Side-chain replacements in a minibinder against archaeal trehalose synthase

A loop phenylalanine stood out in the binding site on this archaeal trehalose synthase, with charged residues nearby and a hydrophobic helical surface beyond. The starting design, a 73-residue minibinder, covered the site with three helices.

Target sequence: MPNGIDGKIISGIKPSIHKCDVIFVGRLIKEKNADVLIKAIGNARKTLPEIKCHIIGDGPEREKLTSLVSECGLTNNVRFFGFMDHMEVIALIKSSKALVLPSEREGFGMVVIEAYACGVPVVTVRSPRNAASELVNEKTGFVVNLDDRELGETICILMKDAELRKKMSSAALETSKAYDWDKISGQLISVYGKLHPELAGIQVNGV

Starting binder: HSLEDIDISKFSPIERFLFLYALYVFLQHLSDDDRIELLRYFFKRFGEKYRVFFEKIAEEFGLDPEDIFSAAQ

Backbone model:
């Protein structure tokens, strides 16, 4: 069982002292749409002037995104953390109220599973190349259009309704535990064994 | 029991993603030829919705994604 998705390891990580309302975790590339999130924070600030957004990661869009935060007057609302190790990322997610993944192209979706293991609801976007949206339903978050106004409205709903967040947190935690790793890895080893019978007996967790 | 291929429609969403993660971990122990073979097999079953996963895995291992996708014949 990889440590990055082990619920027992994640549950033992202490929340960060750096609290926020909204967290983004990912490379700062165009398809991750951190600019749409920044604009959505600008929209949400109109009714939530103290809203805090943490952006974890780095990449070629960093300078454009920093300039956008300044242009929108959001330097007291949006903080960039740069690259963080996995344990620190988990600690920061635990200290957030929602994770926003506005990615048009998402293949792994591991940050969604990590957020769920932290009891944090997820907002993502509807896109044919965002497979991670399949992890998000009405019990654990929102799937919205890639639109800064709609995203900002959804953020406001989540920030203003603590009972909704509590229900979604519980559903997220339940979802993060709803699998059997030995069954999953066994199915994979079975397929490989059919393709390569000479290698039968190799285990994913034991190499 | 059956010699049937894996049917991912029977997987929950979290099971699909964790299966793909298990695949990623397993591929680290294989040759490039075995990696391409296994990625072709699972791309065919997971489908276009998951193309970005397979693109990023191919990139990580220095493989040409078209070797994975063109095997749809």
């Amino acid at each position: 069982m990889p440590n990055g998705i082990d619920g027992k390891i994640i549950s033992g990580i202490k929340p960060s002292i750096h609290k926020c309302d909204v967290i983004f975790v990912g490379r700062l590339i165009k398809e991750k749409n951190a600019d749409v999130l920044i604009k959505a924070i600008g929209n949400a600030r109109k009714t939530l002037p103290e809203i805090k957004c943490h952006i974890i990661g780095d990449g070629p869009e960093r300078e454009k995104l920093t300039s956008l935060v300044s242009e929108c007057g959001l330097t007291n609302n949006v903080r960039f953390f740069g690259f963080m190790d996995h344990m620190e990322v988990i600690a920061l997610i635990k200290s957030s109220k929602a994770l926003v993944l506005p990615s048009e192209r998402e293949g792994f979706g591991m940050v969604v599973i990590e957020a769920y293991a932290c009891g944090v609801p997820v907002v993502t976007v509807r896109s044919p190349r965002n497979a991670a949206s399949e992890l998000v339903n009405e019990k654990t978050g929102f799937v919205v259009n890639l639109d800064d106004r709609e995203l900002g409205e959804t953020i406001c709903i989540l920030m203003k309704d603590a009972e909704l967040r509590k229900k979604m947190s519980s559903a997220a935690l339940e979802t993060s535990k709803a699998y059997d790793w030995d069954k999953i890895s066994g199915q994979l080893i079975s397929v490989y064994g059919k393709l390569h019978p000479e290698l039968a007996g190799i285990q994913v967790n034991g190499v | 029991h059956s010699l049937e291929d894996i049917d991912i429609s029977k997987f929950s969403p979290i099971e699909r993603f964790l299966f793909l993660y298990a695949l990623y971990v397993f591929l680290q122990h294989l040759s490039d030829d075995d990696r391409i073979e296994l990625l072709r097999y699972f791309f065919k079953r997971f489908g276009e919705k998951y193309r970005v996963f397979f693109e990023k895995i191919a990139e990580e291992f220095g493989l040409d994604p078209e070797d994975i996708f063109s095997a749809a014949q």

All structures were computed, and each verdict came from a prediction of interface quality, not from a measured affinity. Every round was compared with the parent sequence, meaning the best design up to that point.

Round 1 made E55A in the binder's third helix, where the glutamate formed a salt bridge with target R105. The replacement was computed to be highly unfavorable. The variant could not be placed reliably on the target, which suggested that this charge pair helped to position the helix.

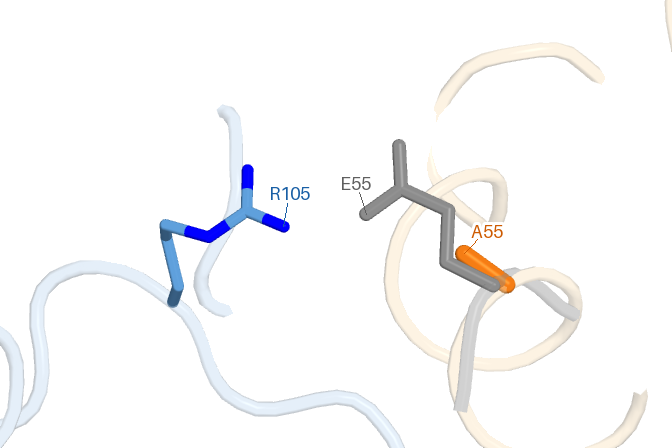
E55A beside target R105, with the old side chain gray, the new one orange and the target residue blue. These views use one predicted model apiece and draw its polar contacts as dashes; some don't hold up in repeat predictions, and the text doesn't count them.

Round 2 combined the loop replacements L3H, L30M and K49D. Binder L3 had no stable contact, L30 rested on target Y192, and K49 lay against target A131 and E134. Predicted affinity decreased sharply, and no dependable binding mode emerged. The aspartate may have been repelled by E134, although its effect was not isolated.

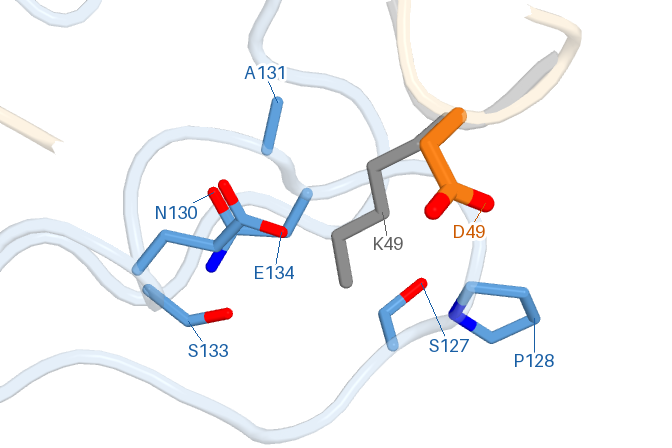
K49D near target A131, S133 and E134.

Round 3 introduced E37P in the second helix, removing a glutamate that hydrogen-bonded to target H196. The modelled interface improved, and E37P entered the parent sequence. Proline made no lasting target contact, while binder K56 came to lie against target F108, the loop phenylalanine. The contacts did not clearly explain the gain; proline may have adjusted how the helices sat.

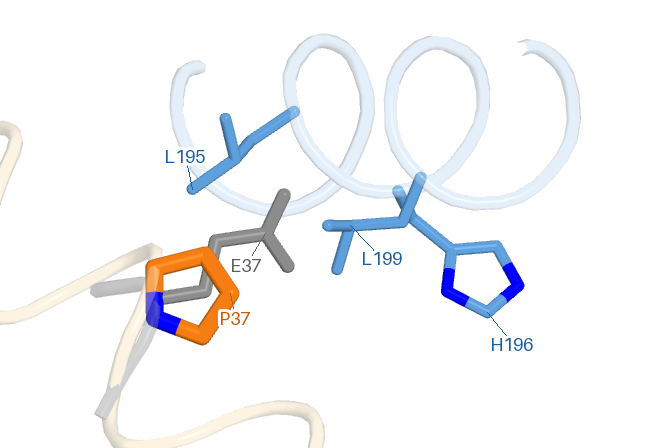
E37P near target L195, H196 and L199.

In round 4, L3A shortened a leucine that now leaned on target K194. Predicted binding was essentially unchanged, and the parent sequence was kept. Alanine only grazed K194, so that contact probably contributed little.

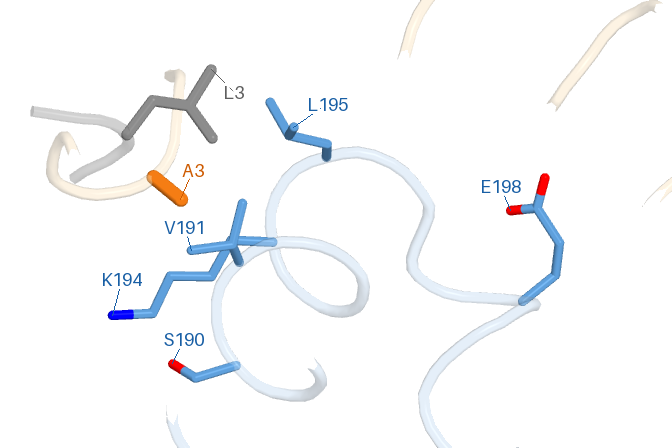
L3A near target V191, K194 and L195.

Round 5 tested K56F in the third helix. The lysine paired with target E31 and touched F108, but also sat near the target's positively charged K32 and R105. The variant was expected to be a much weaker binder. Phenylalanine settled against target G107 and F108 without the E31 salt bridge, and binder R16 lost its bridge to target E134. Aromatic packing apparently could not stand in for lysine at this charged edge.

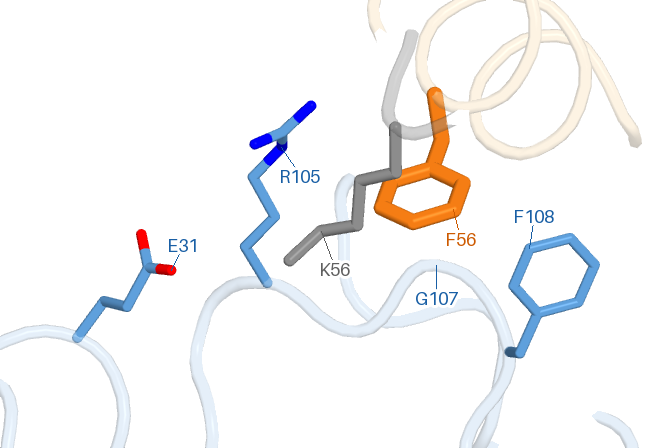
K56F among target E31, R105, G107 and F108.

Round 6 brought together Y24Q, Y41I and K49P. On the target, the first tyrosine had touched F108, the second V191, and the lysine A131 and E134. The modelled interface deteriorated greatly. Binder Q24 and P49 only brushed the target, and I41 had no regular partner. Thinner packing at all three positions was a plausible cause, with no single replacement to blame.

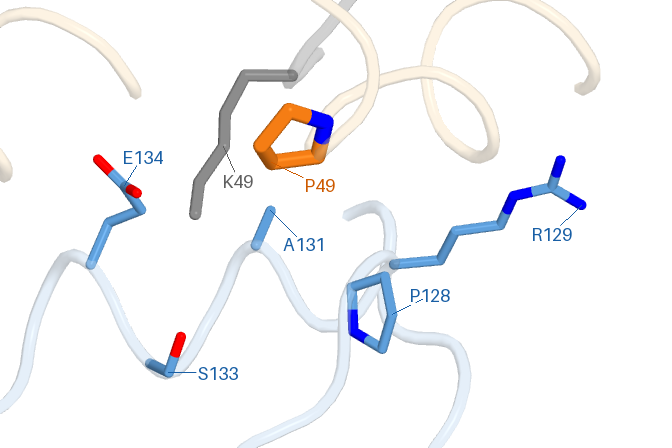
K49P near target P128, R129, A131 and E134.

Round 7 comprised E15D, V52N and I57V. Binder E15 had skimmed the target around Y179, V52 had covered target R105, E106, G107 and R129, and I57 had met target F108. The set was predicted to diminish binding severely. No trustworthy pose remained, perhaps because the third helix had less hydrophobic surface to offer the F108 loop.

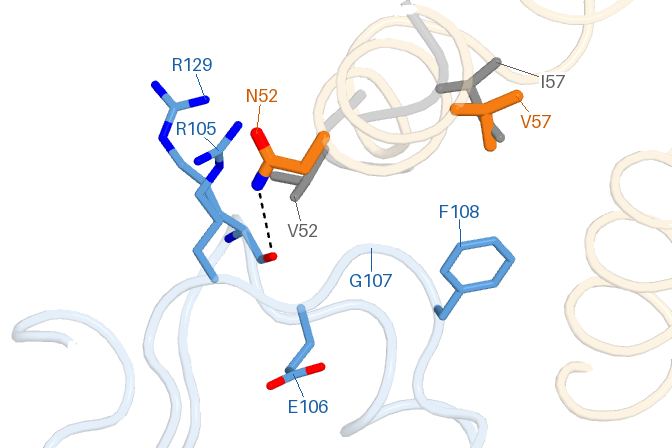
V52N and I57V beside target R105, E106, G107, F108 and R129.

In round 8, H1S changed the binder's first residue, which had no steady hold on the target. The replacement was computed to be neutral and was not retained. Serine likewise found no partner, as suited a position outside the interface.

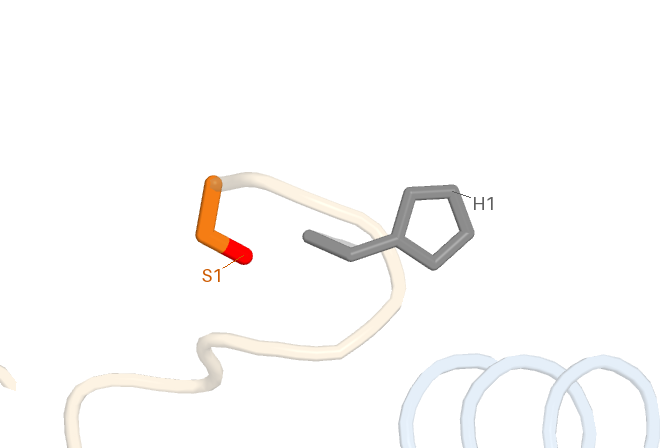
H1S, with no target residue close enough to draw.

Round 9 joined Y24F, I36L and F53N. Binder Y24 and F53 both touched target F108, F53 also met target G107, and I36 made no persistent contact. Predicted affinity decreased. F24 kept its packing and L36 stayed unengaged, whereas N53 gave up F108 and hydrogen-bonded to the G107 backbone. The missing ring at position 53 was the likeliest cause, though it was not tested alone.

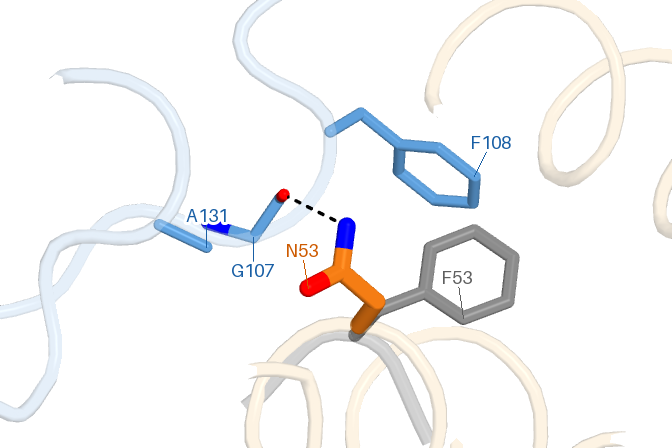
F53N beside target G107, F108 and A131.

Round 10 made F17L in the first helix, where the ring sat among target F108, G109, A131, A132 and L135. This was computed to be strongly unfavorable. Leucine kept F108 and L135 but exchanged the other partners for target M110 and I113, and binder Y50 lost its hydrogen bond to target E134. A flat ring seemed to fit beside the small glycine and alanines better than a branched chain.

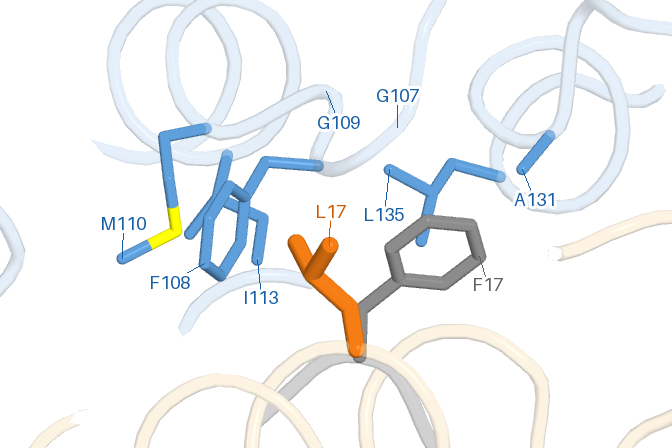
F17L among target F108, G109, M110, I113, A131 and L135.

Round 11 applied L3K, K49N and E55Q, at positions that respectively contacted target K194, the A131 and E134 patch, and R105. A far weaker binder was expected to result. None of the new side chains held a target contact. Loss of the R105 salt bridge echoed round 1, although the other replacements could have contributed.

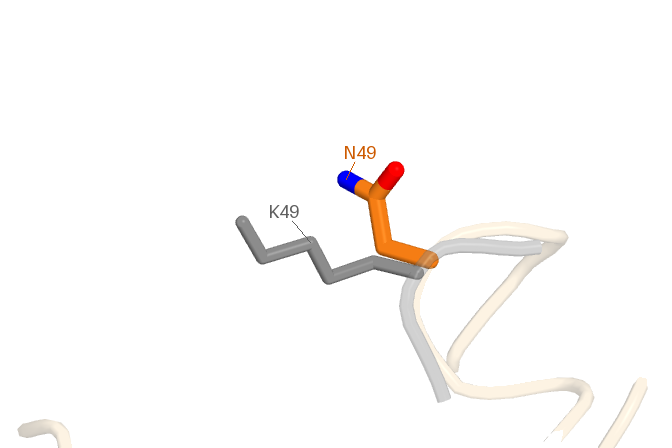
K49N, with no target residue close enough to draw.

In round 12, L18I altered a first-helix leucine nestled against target I5, I113, Y179 and I184. The replacement was predicted to boost binding and was carried forward with E37P. Isoleucine retained Y179 and I184, left I5 and I113, and reached target W181. Since the two side chains are isomers, the gain probably came from a shape better suited to this aromatic patch.

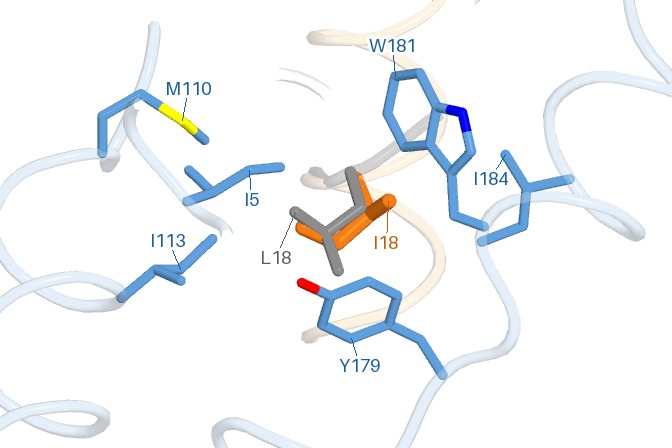
L18I among target I5, I113, Y179, W181 and I184.

Round 13 grouped L3A, A22Q and K56F, whose original side chains touched target K194, W181 and F108, respectively. The modelled interface deteriorated markedly. Binder Q22 hydrogen-bonded to the backbone of target W181 and S185, F56 stayed on F108, and A3 lost contact. K56F had been damaging alone and might have accounted for the result, leaving the glutamine's effect uncertain.

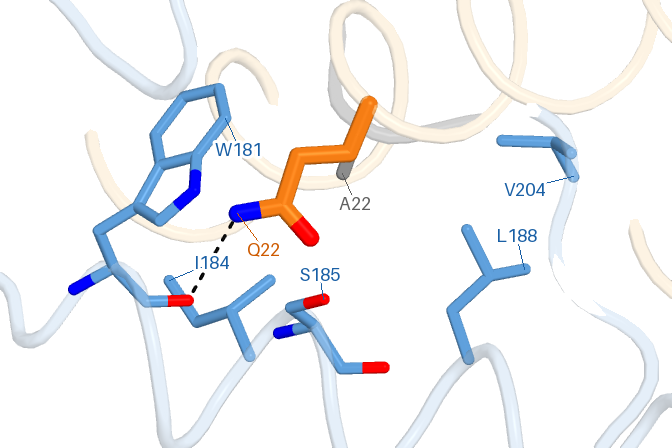
A22Q near target W181, I184 and S185.

Round 14 replaced three first-helix aromatics through F17H, Y21N and F26L. Binder F17 occupied the pocket between target F108 and L135, Y21 touched target P2, I5, M110 and W181, and F26 lay on target L188 and Y192. Predicted affinity increased, and all three joined the parent sequence.

The binder shifted its pose. Its H17 kept a ring against target F108, A131 and L135 while adding hydrogen bonds to E134 and the G109 backbone. Binder N21 hydrogen-bonded to the backbone of target G4, and L26 added target I189 to its contacts. Satisfying polar groups beside the hydrophobic surface may have helped, but the credit belonged to the set.

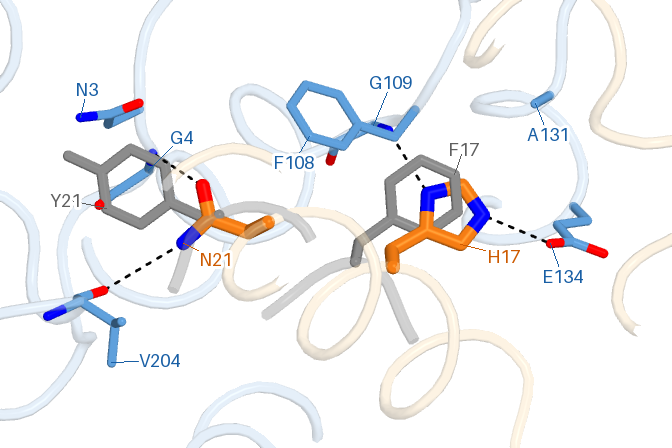
F17H and Y21N near target G4, F108, G109, A131 and E134.

Round 15 tried H17N, replacing the histidine that both packed and hydrogen-bonded in that pocket. The change was predicted to diminish binding greatly. Asparagine touched only target I113 and reproduced neither hydrogen bond. Together with F17L, this implied that the pocket preferred an aromatic ring, with neither hydrophobicity nor polarity sufficient by itself.

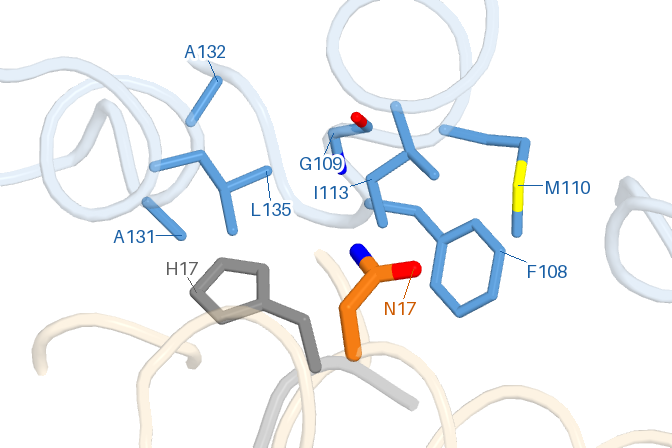
H17N among target F108, G109, I113, A131 and L135.

Round 16 combined A22Q, P37E and K56F. Binder A22 now touched target S185, P37 had no stable partner, and K56 engaged target M1, E31 and R105. The combination was computed to be very unfavorable. In a shifted pose, Q22 and E37 hydrogen-bonded to target S185 and H196, but F56 lacked the E31 bridge and binder H17 lost its bond to target G109. Removing the lysine and the proline probably both hurt, given rounds 3 and 5.

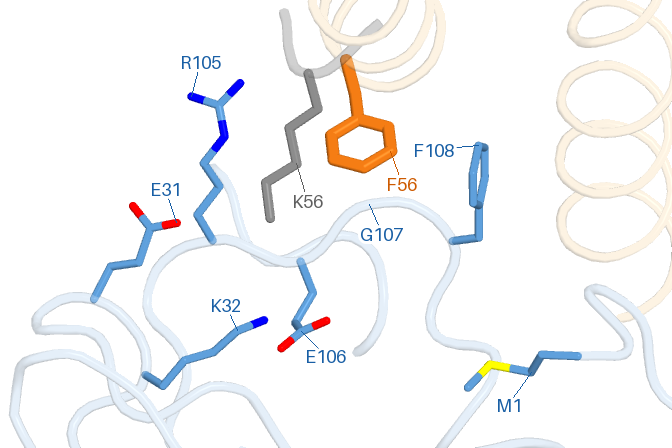
K56F near target M1, E31, R105, G107 and F108.

Round 17 paired A22Q and P37E with F53N, removing a ring that lay against target M1, G107 and F108. Predicted affinity decreased steeply. Binder Q22 again bonded to target S185, E37 scarcely reached target H196, and N53 bonded to the G107 backbone but lost F108. As in round 9, a hydrogen bond seemed a poor trade for aromatic packing, though the three effects could not be separated.

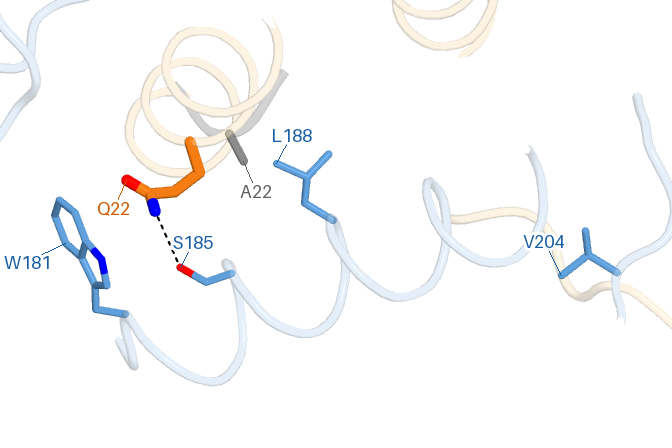
A22Q near target W181, S185, L188 and V204.

Round 18 made E60R in the third helix, where the glutamate hydrogen-bonded to the backbone of target M1. The variant was expected to be a weaker binder. Arginine found no steady partner, and binder E55 lost a salt bridge with target R129. A positive charge was presumably less welcome near the target's amino terminus.

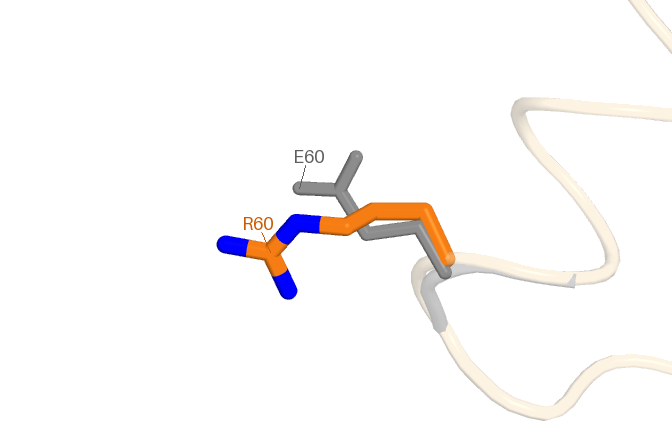
E60R, with no target residue close enough to draw.

The best design came from round 14 and carried F17H, L18I, Y21N, F26L and E37P. Its interface was modelled with confidence, and it was expected to be a much stronger binder than the starting design.

Final binder: HSLEDIDISKFSPIERHIFLNALYVLLQHLSDDDRIPLLRYFFKRFGEKYRVFFEKIAEEFGLDPEDIFSAAQ

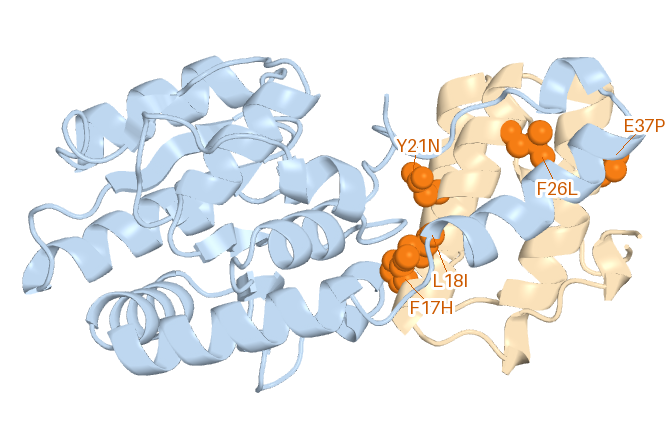
The final complex, with the target pale blue, the binder pale orange and side chains that differ from the start as orange spheres.

Overall, the predictions favored an interface carried by the binder's first and third helices. Position 17 called for a flat ring between target F108 and L135, and position 18 for isoleucine against target Y179, W181 and I184. Histidine at 17, asparagine at 21 and leucine at 26 were favored as a group. On the third helix, the models preferred glutamate at 55 facing target R105, lysine at 56 near target E31, glutamate at 60 by target M1 and, less certainly, phenylalanine at 53 on target F108. Proline at 37 helped without a steady contact, while H1S and L3A made little difference.

The predictions argued against removing the ring at 17, neutralizing 55 or 56, and reversing the charge at 60. Glutamine at 22 and replacements of binder K49 also fared poorly, but were only tried alongside other changes.